# Fitting a minibinder to an AsnC-type protein

An arginine sat on a strand of the target, an HTH AsnC-type domain-containing protein from Subtercola, offering a binder both a positive charge and a long stem to rest against. The same site included a helix rich in hydrophobic side chains and a loop bearing a leucine. Every structure and binding effect described here was computed, not measured.

Target sequence: MKKRSLFSAKIAAGFEGPEVGLDGKDVALLRELARDSRQSQRALSRKVGMSPPAVAKRLSRFERTGVVKQYSVSIDWSRLGLGVIAVVNITLAPEADRQCTIEALGELPELEQLTIVTGRYDLTARFRVSDQPHLRELILERVPALPGILRTETLLGLGTVDTDDFASRMFETYPEGAELGAVPAI

Starting minibinder: SPNLTPRERMMELLMEFAEDVYEAYEEVKARRAANAGSMSGAEAEASRIRTEELYQLRQDTLRGVDLLAQ

Predicted complex (target, then binder):
Amino acid sequence: MKKRSLFSAKIAAGFEGPEVGLDGKDVALLRELARDSRQSQRALSRKVGMSPPAVAKRLSRFERTGVVKQYSVSIDWSRLGLGVIAVVNITLAPEADRQCTIEALGELPELEQLTIVTGRYDLTARFRVSDQPHLRELILERVPALPGILRTETLLGLGTVDTDDFASRMFETYPEGAELGAVPAI
Amino acid sequence: SPNLTPRERMMELLMEFAEDVYEAYEEVKARRAANAGSMSGAEAEASRIRTEELYQLRQDTLRGVDLLAQ
């Protein structure tokens, strides 16, 4: 049985909804997590109006079902010396093993984001580097040496416009009591 | 200098990178010229694409310097 390629699977993933429906309390919990995920279960229980065990049960379900992918931090990389951004638009050779190329790109530690796109390119890759020698090495030497790349266009970031966290902004658009229906099984 | 603003630091980075791109462009051109009699059609086309990409990257990088200088 032929495995579905990573390339095809990533395209399909963009249309998935929650595996299990999310009620108004679930959405309220996710909103509070987006505001501050370090809140105690007791603090969450008071804000959402449910017992701490009920909060714990729902949080566990979010992780099990993948609604919450992970808990992490948002880092300002400029303050850690990785403020140089390069966006590389990539056209793959017609004969290229696209999954091999995607995996090779994913192994570059500088890769912040990789997106399969429509238009004149197949992929857009966002990189962060520390300085000019790092930029030269990555853009002029390592990326072009990857297999399967036919053409590239490199866009260098001149500056970054800071915006609020996406999850926080998006959940503020949800009305109180909003629910999210499940994607039908099978 | 050690007292450069963030904008000035980015301009210096871009100018130095444009020099690196130009050097890479000249290397590909020189290799293509040196190997002109032995390149396959596919190799020649890949080299042409590469020189075009490097030329454009240099121009775009220098345009970034001009934008920051305004």

The binder had 70 residues, so all higher numbers below belong to the target. Its first helix set F17 among L135, R136, I139, L140 and L156. Its second ran past the arginine, R151, and on to L158 in the loop. This design began as the current lead.

## The strand around R151

The first candidate made three substitutions: E to L at position 16, E to D at 53 and Q to R at 56. Predicted affinity increased. The shorter D53 gave up a hydrogen bond to the T152 side chain but kept one to its backbone and formed a salt bridge with R151, a plausible source of the gain. L16 still lay against Q132, R56 grazed Y121 and E153, and the binder's R48 no longer sat near the like charge of R151. This became the current lead.

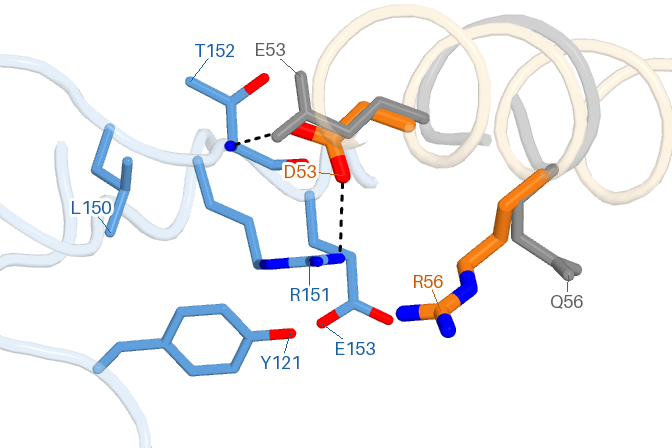
E to D at 53 and Q to R at 56 near target R151, T152 and E153, with old side chains gray, new ones orange and the target's blue. These views use one predicted model apiece and draw its polar contacts as dashes; a bond that most other predictions lack is treated as absent in the text.

Next came L to I at position 16, D to F at 53 and L to F at 68, and predicted affinity fell sharply. I16 and F68 kept their partners, Q132 and L158. F53 lost the salt bridge and backbone hydrogen bond and only brushed nearby residues, suggesting that a nonpolar ring was a poor trade for the carboxylate.

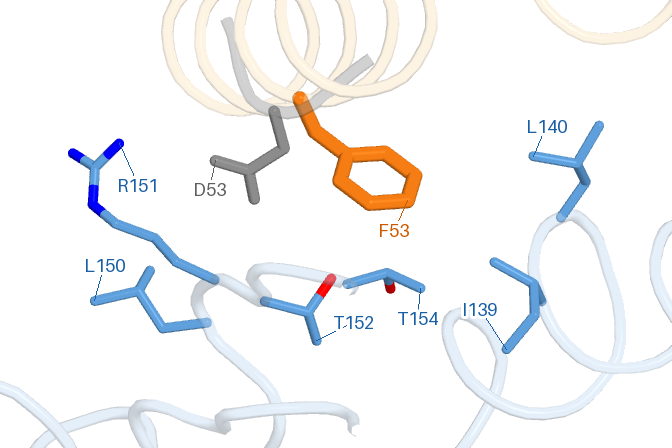
D to F at 53, with target I139, L140, R151 and T152.

Combining L to I at position 16, I to L at 49 and R to I at 50 was disfavored by the calculation. The first two preserved their contacts. R50, however, had rested on P144 and hydrogen-bonded to the backbone of L140, whereas the short, nonpolar I50 found no lasting partner. That was the likeliest cost.

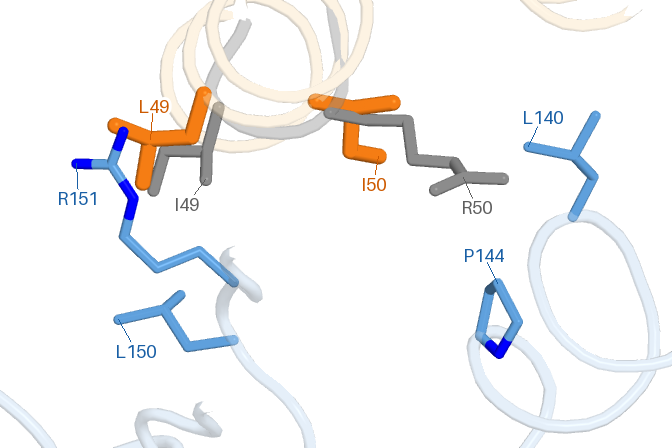
I to L at 49 and R to I at 50, beside target L140, P144, L150 and R151.

With L to S at position 16, I to H at 49 and L to I at 67, predicted affinity was essentially unchanged, and the current lead stayed. S16 still met Q132, H49 lay against L150 and R151, and I67 touched L158. These positions appeared to tolerate some variety.

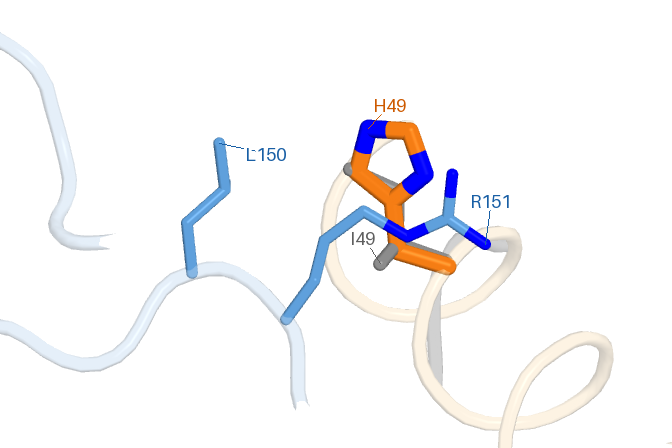
I to H at 49, next to target L150 and R151.

## The helix from Q132 to L140 and its neighbors

Substituting D to Q at position 20, E to P at 52 and L to A at 68 brought a large predicted loss. The candidate could not be placed reliably on the target. In the current lead, D20 had hydrogen-bonded to Q132 and paired with R136, E52 had paired with R151, and L68 had touched L158. Removing the charges, shrinking the leucine and putting proline in a helix could each have contributed.

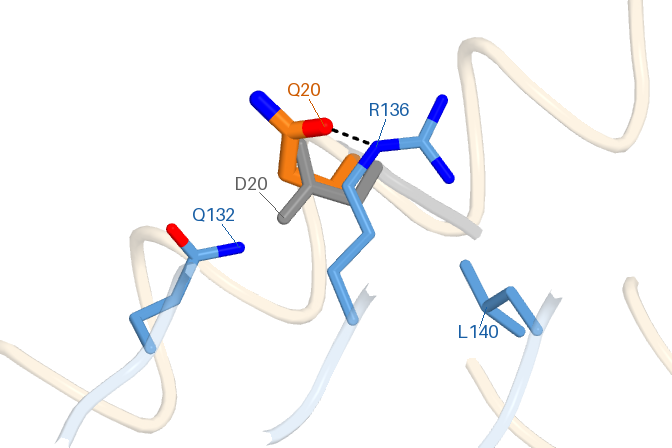
D to Q at 20, with target Q132, R136 and L140.

The calculation on L to F at position 13, F to S at 17 and G to Y at 64 strongly disfavored the candidate and gave no dependable binding geometry. Serine could hardly have filled the hydrophobic space held by F17. Larger rings might also have crowded V84, D131 and Q132, where L13 had rested, or L158, which G64 had skimmed.

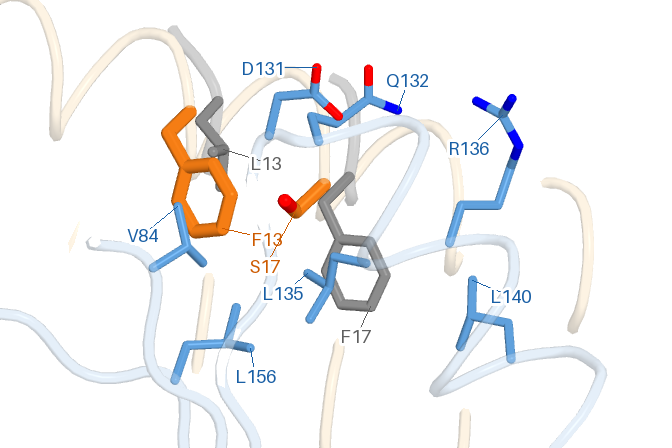
L to F at 13 and F to S at 17, among target V84, Q132, L135 and L156.

Another candidate carried L to V at position 13, L to V at 16 and D to E at 53. Predicted affinity decreased. Both valines touched Q132, but V13 no longer reached V84 or D131. E53 kept the backbone hydrogen bond to T152 yet lost the R151 salt bridge, hinting that length mattered here as well as charge.

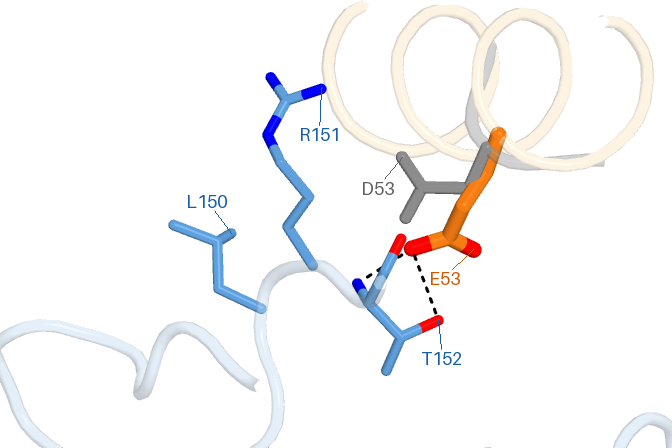
D to E at 53, beside target L150, R151 and T152.

## The hydrophobic surface around L156

After L to Y at position 14, Y to K at 22 and L to I at 67, predicted affinity rose. L14 had touched only L156, while Y14 also reached L135 and L158 and hydrogen-bonded to the backbone of G157. A broad ring with a polar tip seemed well suited to leucines beside an available backbone, although no candidate tested it alone. Position 22 stayed out of the interface, and I67 kept L158. Elsewhere, M10 gained L158 and T61 gained L156, while L13 lost V84. All three substitutions passed into the new current lead.

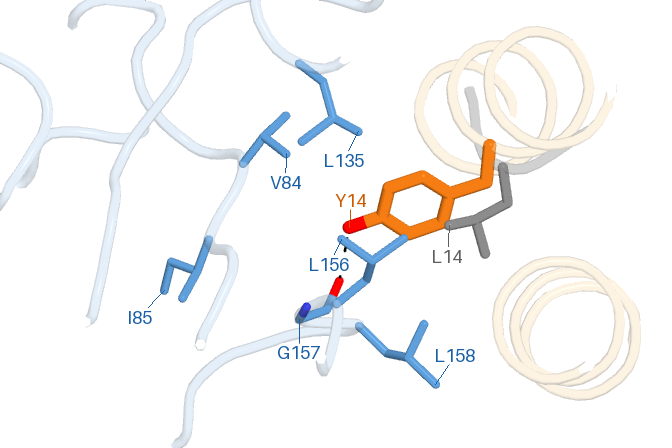
L to Y at 14, with target L135, L156, G157 and L158.

Y to D at position 14, F to H at 17 and D to K at 53 were together predicted to diminish binding greatly. No trustworthy arrangement of the complex emerged. The substitutions made the residues facing L135 and L156 more polar and reversed the charge that had paired with R151, all plausible liabilities.

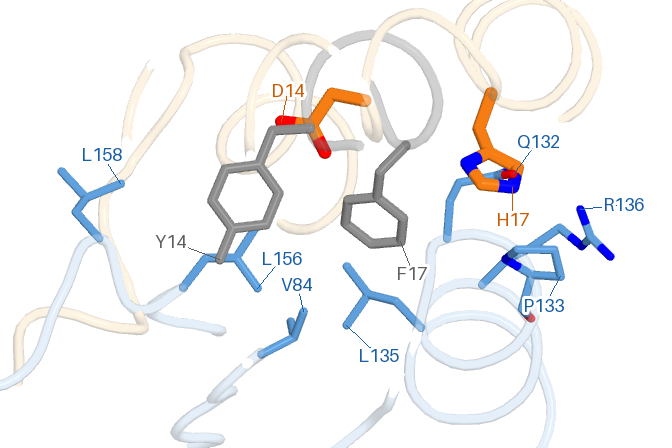
Y to D at 14 and F to H at 17, laid onto the earlier design's pose near target L135, R136, L156 and L158.

For F to M at position 17, D to P at 20 and I to L at 49, the predicted loss was large. M17 touched Q132, L135 and R136 but missed I139, L140 and L156, which the ring had covered. P20 lost the hydrogen bond to Q132 and may have strained its helix. L49 kept R151 but not L150, and the salt bridge from E52 to R151 disappeared.

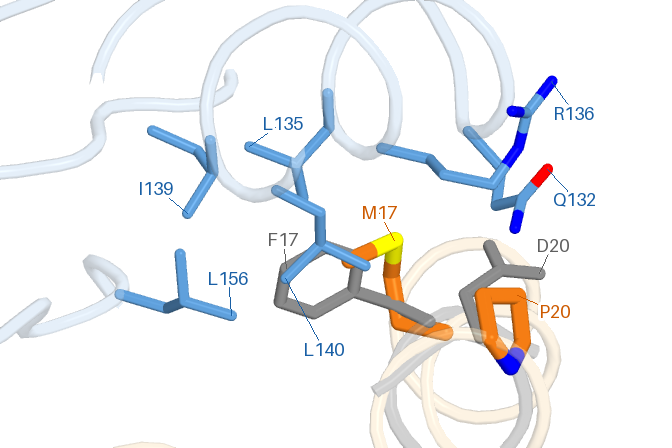
F to M at 17 and D to P at 20, facing target Q132, L135, R136 and L140.

A candidate with F to W at position 17, I to Q at 49 and L to F at 57 was heavily disfavored by the calculation. Its placement was too uncertain to read contacts from. The bulkier rings may not have fitted where F17 had met the target helix and L57 had met T154, while glutamine offered L150 and R151 less nonpolar surface.

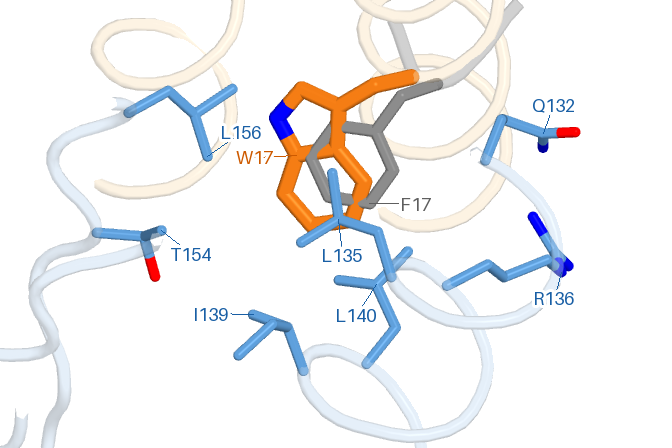
F to W at 17, among target L135, I139, L140 and L156.

## The edges of the site at V84 and E153

With M to W at position 10, L to T at 16 and E to W at 52, predicted affinity fell steeply. W10 lay against G83 and V84 instead of L158, and T16 stayed on Q132. W52 made no lasting contact where glutamate had paired with R151, so the missing salt bridge was one likely cause.

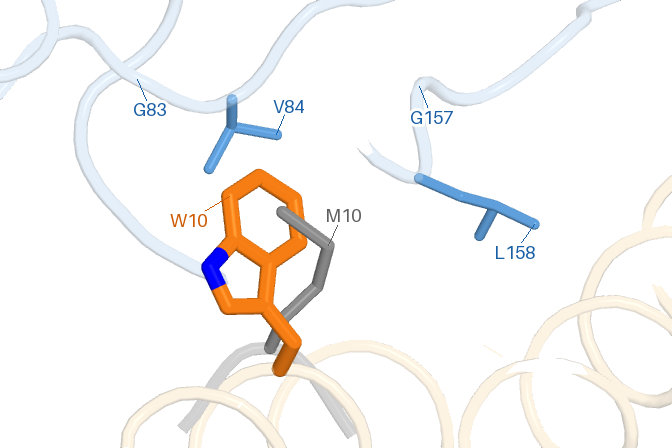
M to W at 10, with target G83, V84, G157 and L158.

D to E at position 53, R to G at 56 and L to I at 68 produced a predicted loss. Glutamate again hydrogen-bonded to T152 without forming a salt bridge to R151. Glycine removed the salt bridge that R56 made with E153 in the current lead and may have loosened the helix. I68 kept L158, making the other two substitutions the stronger suspects.

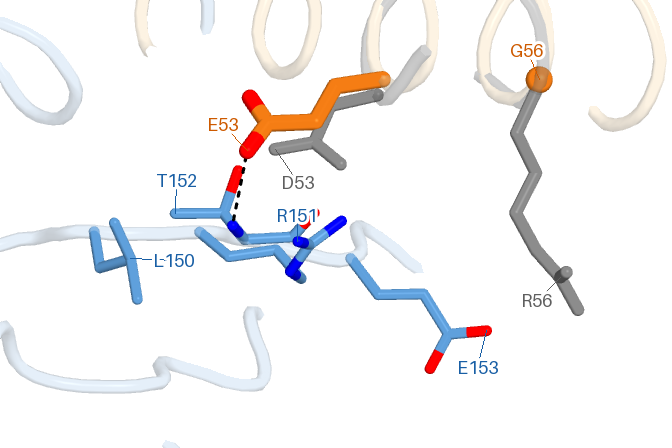
D to E at 53 and R to G at 56, along target R151, T152 and E153.

## Between L140 and T154

When F to G at position 17 was joined by L to N at 57 and L to R at 68, predicted affinity decreased greatly. The model offered no reliable complex. Glycine removed the central ring, and polar groups replaced the leucines on T154 and L158, probably eroding the packing of both binder helices.

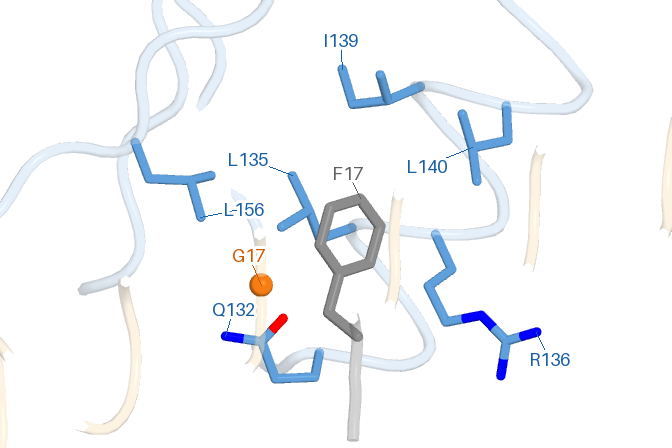
F to G at 17, with target L135, R136, I139, L140 and L156.

The combination of E to T at position 52, L to R at 54 and L to F at 57 was also strongly disfavored by the calculation, with no well-defined bound position. Threonine lacked the charge that had paired with R151, arginine added a charge where L54 had brushed L140, and phenylalanine added bulk by T154. Their effects could not be separated.

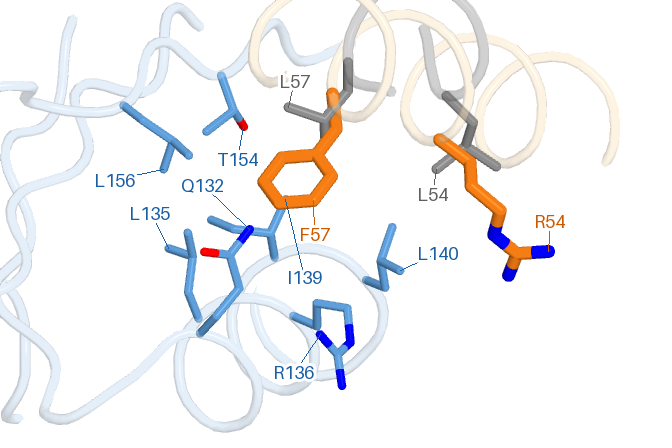
L to F at 57 and L to R at 54, near target I139, L140 and T154.

F to L at position 17, D to Q at 53 and L to F at 57 were predicted to diminish binding substantially. L17 kept L135, R136 and L156 but lost I139 and L140. F57 reached those two, evidently without making up for the other changes. Neutral Q53 lay against R151 and T152 with neither the salt bridge nor the backbone hydrogen bond.

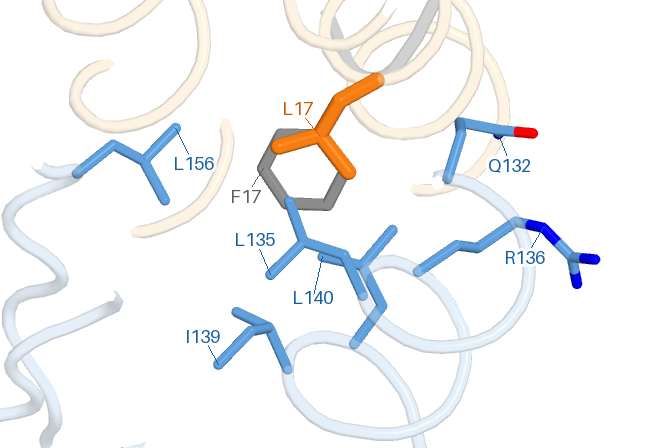
F to L at 17, beside target L135, I139, L140 and L156.

## What this target wants from a binder

The best design was the eighth candidate, with predicted affinity far above the start and a confidently modelled interface. It carried E to L at position 16, E to D at 53 and Q to R at 56, plus L to Y at 14, Y to K at 22 and L to I at 67.

Final sequence: SPNLTPRERMMELYMLFAEDVKEAYEEVKARRAANAGSMSGAEAEASRIRTEDLYRLRQDTLRGVDILAQ

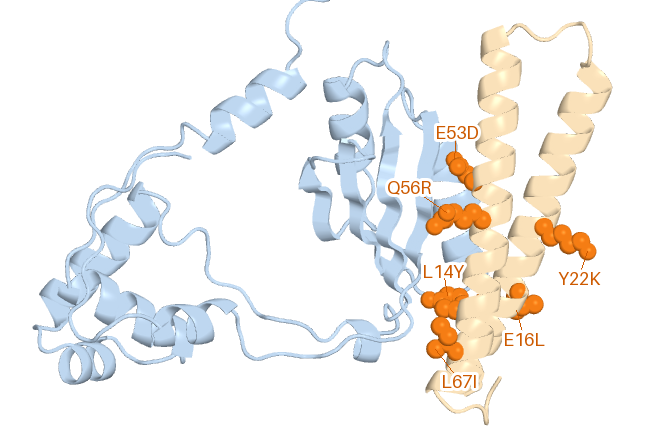
The whole final complex, with the target pale blue, the binder pale orange and side chains that differ from the start as orange spheres.

Because substitutions came in groups, preferences at single positions remained inferences. On the binder's first helix, the predictions favored phenylalanine at 17 to span the hydrophobic patch and tyrosine at 14 to cover the leucines and reach the G157 backbone, with D20 beside Q132 and R136. On the second, they favored complementary charges: a short aspartate at 53 and glutamate at 52 for R151, and arginine at 56 for E153. Arginine at 50 reached the L140 backbone, leucine at 57 covered T154, and aliphatic side chains at 67 and 68 met L158. Positions 16 and 49 looked more forgiving.

The predictions disfavored every candidate that replaced F17, E52, D53 or L57, or put proline into a helix. They pointed toward a closely sized aromatic center, flanked by charges long enough, or short enough, to meet their partners on the strand.